# A nanobody against the cellobiose-specific PTS IIA component of Breznakia

The binder covered a largely helical surface on the cellobiose-specific IIA component of the Breznakia phosphotransferase system (PTS). Methionine, phenylalanine, isoleucine and leucine side chains made up much of this surface, alongside glutamate, glutamine and histidines.

Target sequence: MSKYEMEAFQIILHSGNARSSAYEAIASARNDDLGIANTKIEEARNEIVLAQKEHAKLLQRSTVENMEIDLLMMHAEDHVASSQVAVDLIQEMIRMYERFGDQHG

Starting nanobody (VHH) sequence: EVQLVESGGGLVQPGGSLRLSCVGSGRFDDVLAVGWYRQAPGQEPEFLARIFSDGFINYADSVKGRFTISRDLAKSTVYLQMDYLKPEDTAVYYCNAFEARRQEQAWGQGTQVTVSS

The predicted pose of the binder on its target:
Amino acid sequence: MSKYEMEAFQIILHSGNARSSAYEAIASARNDDLGIANTKIEEARNEIVLAQKEHAKLLQRSTVENMEIDLLMMHAEDHVASSQVAVDLIQEMIRMYERFGDQHG
Amino acid sequence: EVQLVESGGGLVQPGGSLRLSCVGSGRFDDVLAVGWYRQAPGQEPEFLARIFSDGFINYADSVKGRFTISRDLAKSTVYLQMDYLKPEDTAVYYCNAFEARRQEQAWGQGTQVTVSS
């Protein structure tokens, strides 16, 4: 497996982990476990950072090696982009649950 | 860990077809992608086709249109349907899985495909 393939697989892996953690976060928030929800969304953001780091390596390699775009690269790009949007939207949904549960005492 | 076992290889005439099977066991639910590679004597290994756990598929240009990858999730099996076989397709065919948690590859033992008249 080439370094390019490994970088693409790592992007896909970390993007998937981010989505999984984000879905766990919103499920926790729905059950009034906002502490767990905030922990899980932070884990999701850490996975996005890892995916973005691998994405940067892939972009640098493609520039230096003048690589053509292929379906594997496009698939990896789809994963990081869609996961970033999903995490951002779920974060906002968690904030909505916090507002509903945030009673002025 | 994941274990992979290939089968379905053999001798076939030019223009014929074969279907290879890759049966996975162990932590097969942890696999991000399953792919097929081949290696002829004295040649570098060649990527052929890959299917991701989400169903995305990519093919090498050299086999696009002749080879089809598919899967049966209930049987933990990935298939490579090879049509219009040529003598150039003669090689040992390997199944490969990328394990998500270990971030490592698992390989099968290989199955021989021989295309000759």

All structures and binding effects described here were computed, and none was measured. Residues were numbered sequentially along each chain, without an antibody numbering scheme.

In the starting binder, L32 and A33 of CDR1 lay against target F9, I12 and L13. In CDR2, R50 formed a salt bridge with target E5, D54 hydrogen-bonded to target H75 and H79, and F52 and F56 together covered target F9, I12, L71, L72 and H75. In CDR3, F98, Q103 and Q105 met target M1, M6, F9, Q10 and L13. Each mutant was made from the working design, meaning the best binder so far, and compared with it.

## CDR3 along target L13 and the N-terminus

Predicted affinity following A to R at position 100, with the starting design as reference, was roughly maintained. Binder A100 had only grazed target L13, whereas the longer arginine rested against it. Binder A33 lost contact with target F9 and binder Q105 with target M1, which may have offset the gain. The substitution was not kept.

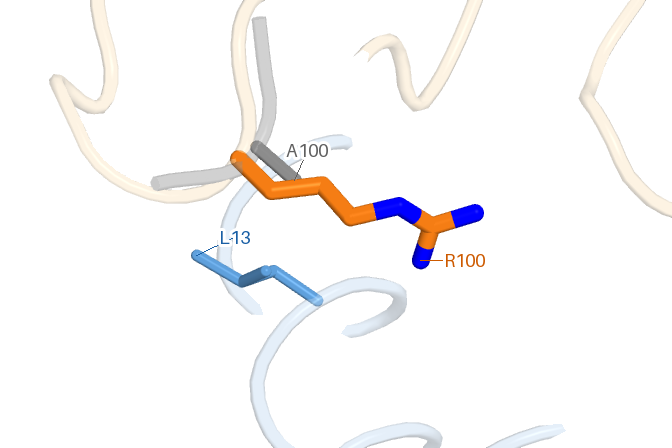
A to R at position 100 beside target L13, with the old side chain in gray, the new one in orange and target residues in blue. These views use one predicted model apiece and draw its polar contacts as dashes; the text counts only contacts that most of the models share.

From what the model said, A to Y at position 100 likely diminished binding greatly. The light touch of alanine on target L13 gave way to a complex that could not be placed reliably. A rigid ring may have been harder to accommodate than flexible arginine, and alanine stayed.

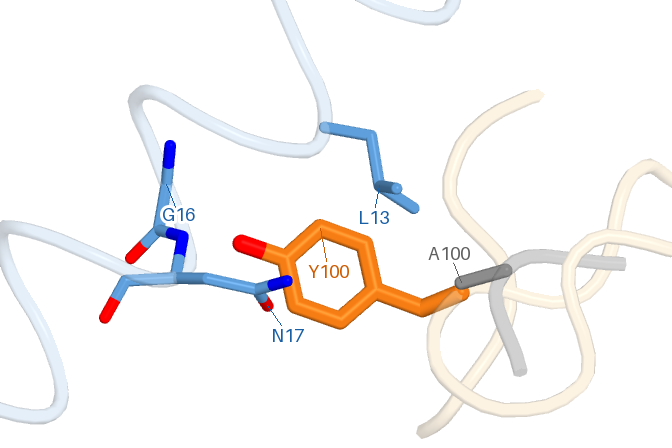
A to Y at position 100, with target L13, G16 and N17.

After Q to I at position 105, the computed affinity was about the same. Glutamine had contacted target M1, and the nonpolar isoleucine also reached target M6 and F9. This wider hydrophobic contact brought no clear benefit, so glutamine was retained.

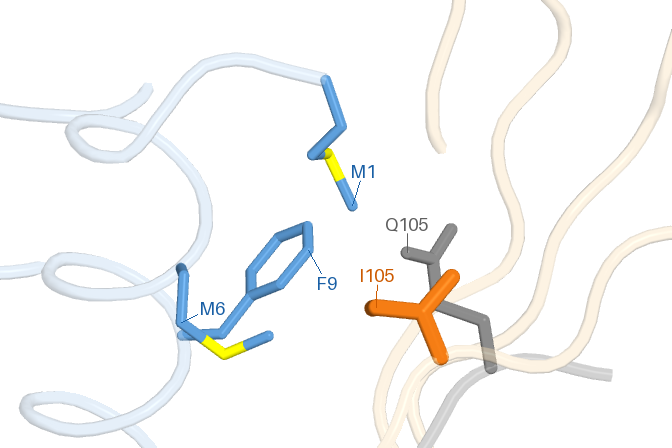
Q to I at position 105, with target M1, M6 and F9.

## CDR2 and the target histidines and leucines

Where F to Y at position 52, D to R at position 54 and N to G at position 96 were made together, predicted affinity fell steeply. Binder F52 had occupied a mostly nonpolar patch, D54 had bonded to target H75 and H79, and N96 in CDR3 had just brushed target M1. Burying a hydroxyl or reversing the charge beside the histidines could have been costly, but no dependable structure emerged and the effects could not be separated. None was kept.

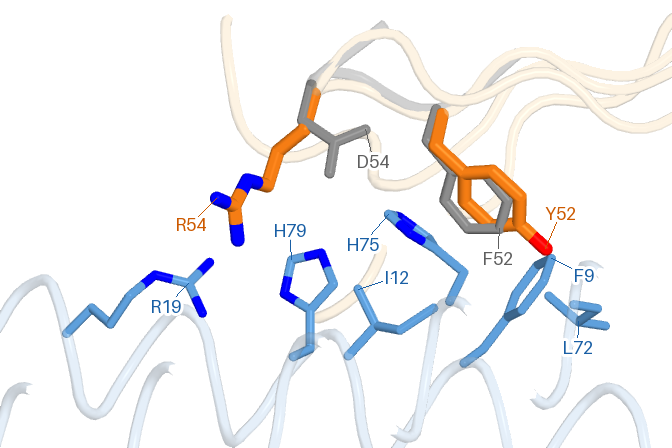
F to Y at position 52 and D to R at position 54, overlaid on the earlier design's pose, with target F9, I12, R19, L72, H75 and H79.

For the mutant with D to F at position 54, the interface was predicted to bind far worse, and aspartate stayed. Phenylalanine could not reproduce the hydrogen bonds to target H75 and H79, and the binding geometry became uncertain. This suggested that the site suited a small polar group better than a bulky ring.

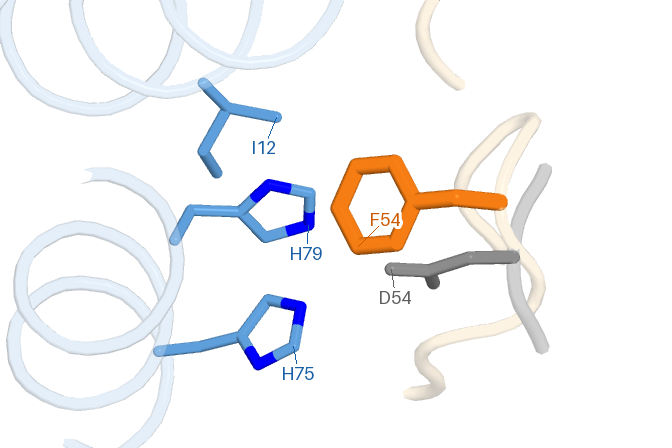
D to F at position 54, with target I12, H75 and H79.

Modelled affinity following F to W at position 56 increased over that of the working design. The larger ring kept target L71 and H75 and added L72, plausibly burying more nonpolar surface. Binder Y37, in the framework, gained contact with target M1, and binder Q105 with target M6. In exchange, binder A33 left target F9, while binder F52 and D54 lost their packing and hydrogen bond, respectively, with target H75. This mutant became the working design.

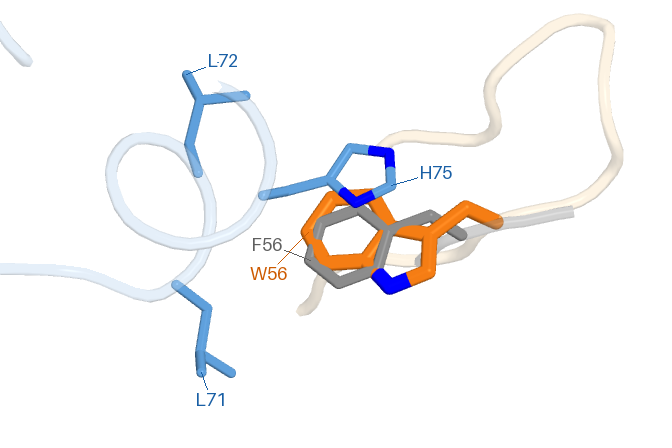
F to W at position 56, with target L71, L72 and H75.

## CDR2 and CDR3 along the helix bearing target E5 and F9

According to the model, combining R to E at position 50, D to E at position 54 and A to S at position 100 likely weakened binding severely. Binder R50 had paired with target E5 and leaned on F9, while binder D54 and A100 had made only marginal contacts. Repulsion between the new E50 and target E5 was a possible cause, though it was not isolated and no reliable complex was obtained. The set was dropped.

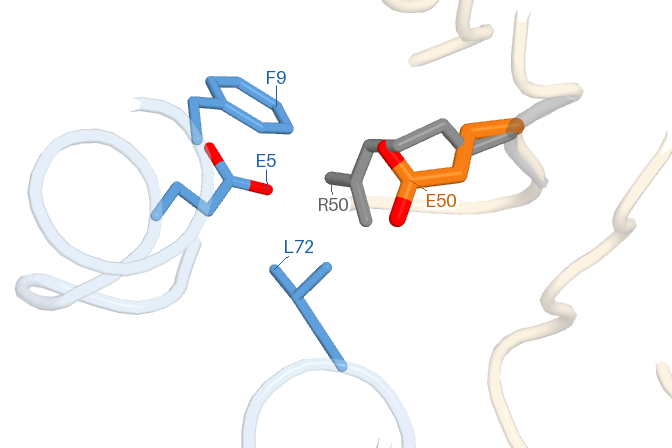
R to E at position 50, overlaid on the earlier design's pose, with target E5, F9 and L72.

After W to F at position 56, E to D at position 99 and Q to R at position 105, the expected affinity was much lower, and the mutant was discarded. Binder W56 had covered target L71, L72 and H75, binder E99 had no stable partner, and binder Q105 had touched target M6. Charge beside that methionine may have been unfavorable, but without a trustworthy pose the contacts did not explain the loss.

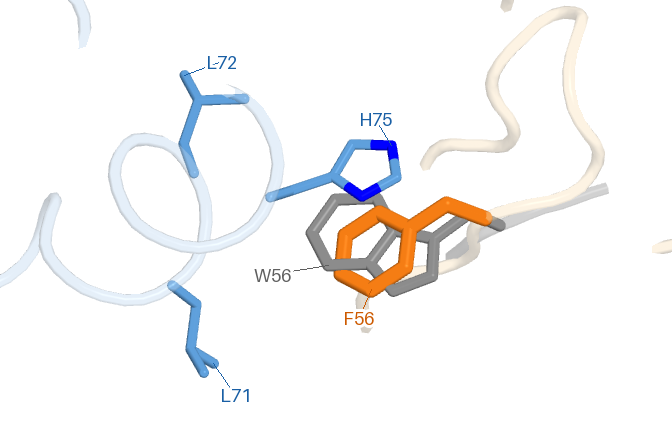
W to F at position 56, with target L71, L72 and H75.

Where F to L at position 98 was made, computed affinity dropped sharply. The ring had lain against target M6 and F9, and with leucine the binder had no well-defined placement. Hydrophobicity alone seemed insufficient at this CDR3 position, perhaps because a broad, flat face was needed. Phenylalanine stayed.

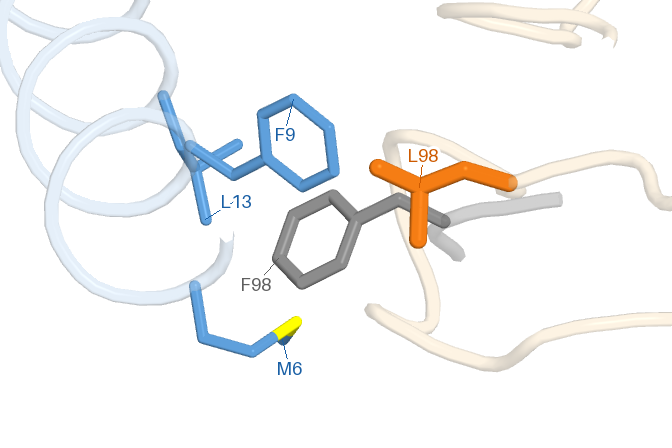
F to L at position 98, with target M6, F9 and L13.

With A to W at position 100, the modelled interface bound worse. Unlike alanine, which skimmed target L13, tryptophan reached target G16 and hydrogen-bonded to N17. Binder A33 regained target F9, but binder L32 lost target L13, so the bulky ring may have made its contacts at the expense of existing packing. It was not adopted.

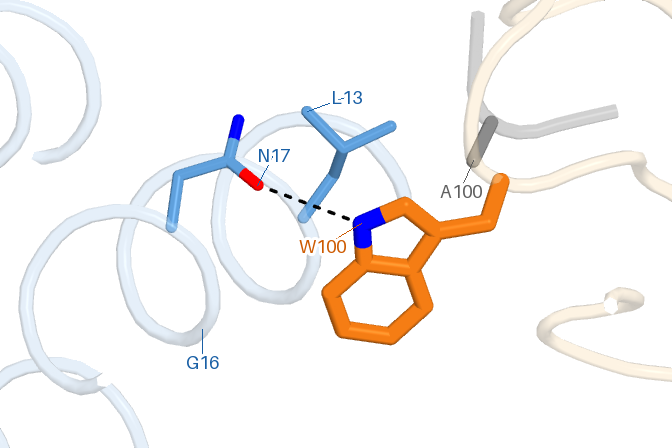
A to W at position 100, with target L13, G16 and N17.

Predicted affinity following R to W at position 50 decreased relative to the working design. Tryptophan preserved the contact with target F9 but gave up the salt bridge to target E5, which probably accounted for the decline. Arginine was retained.

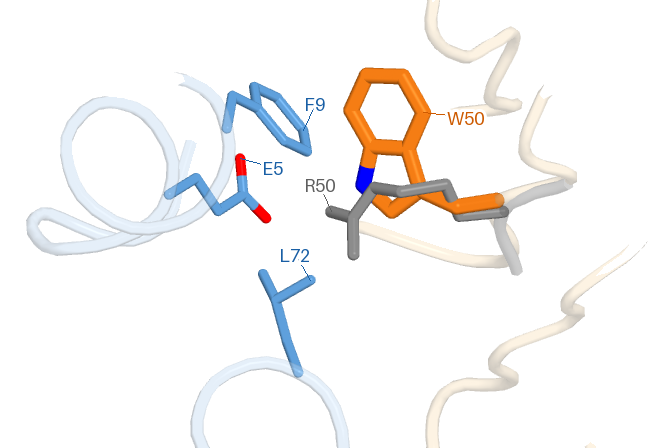
R to W at position 50, with target E5, F9 and L72.

The model indicated that D to P at position 54, W to Y at position 56 and F to L at position 98 together likely diminished binding greatly. These positions had faced the target histidines, the target leucines L71 and L72, and target M6 and F9, respectively, and their new contacts could not be established. Binder L98 had already been damaging alone, so the roles of the proline and tyrosine remained unknown. The working design was unchanged.

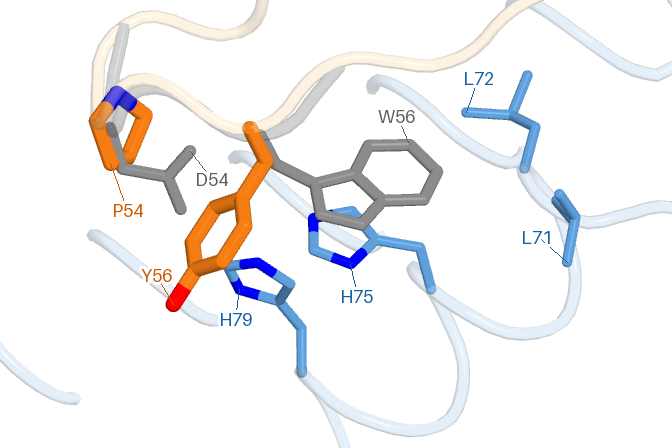
W to Y at position 56 and D to P at position 54, overlaid on the earlier design's pose, with target L71, L72, H75 and H79.

After R to V at position 50, the computed affinity was far lower, and arginine again stayed. No convincing bound arrangement was found. Valine lacked the charge to pair with target E5 and may also have been too short to cover target F9, which would explain why it fared worse than tryptophan.

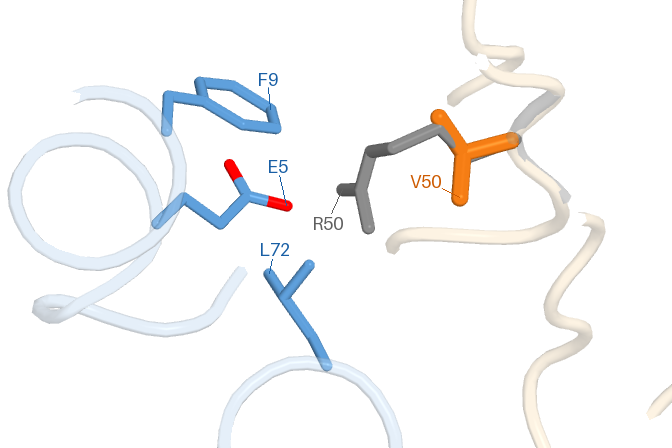
R to V at position 50, overlaid on the earlier design's pose, with target E5, F9 and L72.

## The nonpolar patch around target F9 and I12

Where F to W at position 52 was made, predicted affinity fell a long way. Phenylalanine had sat among target F9, I12 and L72, whereas the tryptophan mutant could not be positioned with confidence. The larger ring may have overfilled the space, and it was not carried forward.

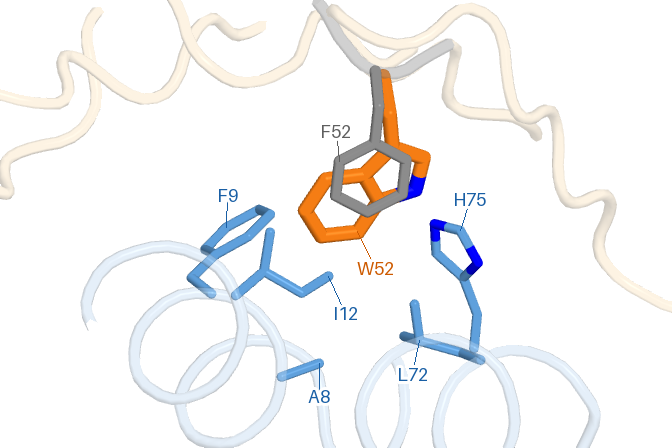
F to W at position 52, with target A8, F9, I12, L72 and H75.

For the mutant combining F to L at position 52, W to F at position 56 and A to R at position 100, the interface was predicted to bind better. Binder L52 only lightly touched target F9, I12, L72 and H75, binder F56 held the same partners as tryptophan, and binder R100 settled against target L13. Elsewhere, binder A33 regained target F9, binder R50 reached target L72, and binder D54 recovered its hydrogen bond to target H75.

All three substitutions entered the working design. This sequence differed only at position 52 from the earlier, neutral R100 mutant, suggesting that leucine helped in this background, perhaps by letting its neighbors seat more closely.

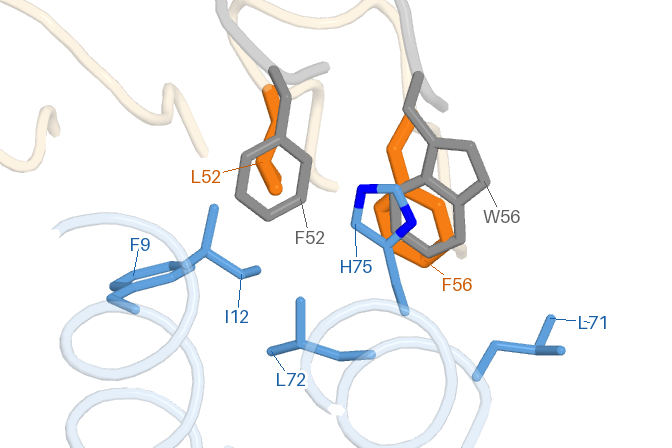
W to F at position 56 and F to L at position 52, with target F9, I12, L71, L72 and H75.

Expected affinity following L to I at position 32, D to N at position 54 and Q to V at position 103 decreased greatly against the working design. Binder L32 had covered target F9, I12 and L13, binder D54 had bonded to the histidines, and binder Q103 had hydrogen-bonded to target Q10 while touching L13. Branching, charge and hydrogen bonding changed at once, and no reliable structure showed which mattered. None was kept.

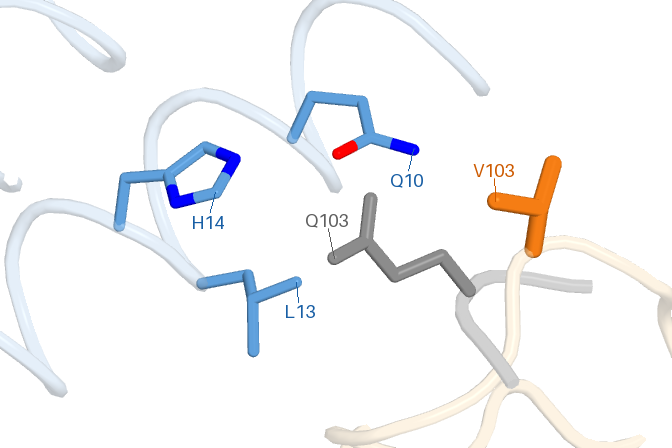
Q to V at position 103, overlaid on the earlier design's pose, with target Q10, L13 and H14.

By the model's account, F to Y at position 98 likely enhanced binding. Tyrosine kept the ring against target M6 and F9 and extended to target M1, although binder Q105 lost target M6. Retaining the aromatic face while adding reach was a plausible reason for the gain, and the substitution was adopted.

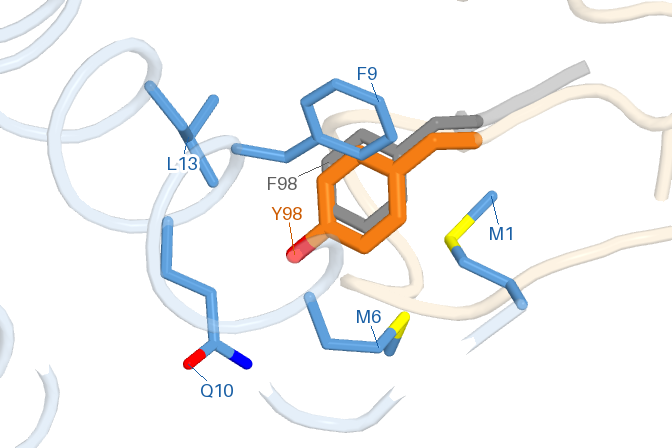
F to Y at position 98, with target M1, M6, F9, Q10 and L13.

## The whole interface

The best design carried F to L at position 52, F to Y at position 98 and A to R at position 100, with position 56 back at its original phenylalanine. It was predicted to bind far better than the starting nanobody, and its interface was modelled with confidence.

Final sequence: EVQLVESGGGLVQPGGSLRLSCVGSGRFDDVLAVGWYRQAPGQEPEFLARILSDGFINYADSVKGRFTISRDLAKSTVYLQMDYLKPEDTAVYYCNAYERRRQEQAWGQGTQVTVSS

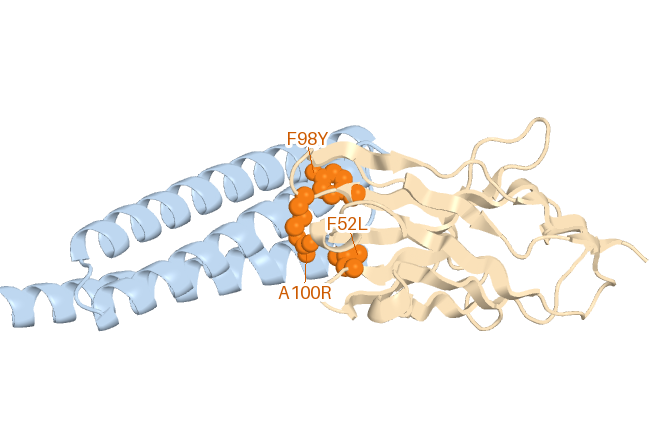
The final complex, with the target in pale blue, the binder in pale orange and the side chains that differ from the start as orange spheres.

The predictions favored closely fitted nonpolar contact around target F9, supported by charged partners. At binder position 98 this meant an aromatic ring over target M6 and F9, preferably tyrosine. Position 56 accepted phenylalanine or tryptophan against target L71, L72 and H75, and leucine at position 52 did well together with arginine at position 100 on target L13. Arginine was preferred at position 50, where it both paired with target E5 and covered F9. Aspartate was preferred at position 54 beside target H75 and H79, although only phenylalanine was tried there alone. Binder L32 and Q103 remained in the interface but were never tested separately.

The predictions disfavored removing the charge at position 50, leucine at position 98, tryptophan at position 52, and aromatic rings at positions 54 and 100. Extra contact did not by itself improve predicted binding, as isoleucine at position 105 and tryptophan at position 100 showed. The favored side chains were those that appeared to fit the available space while leaving their neighbors well seated.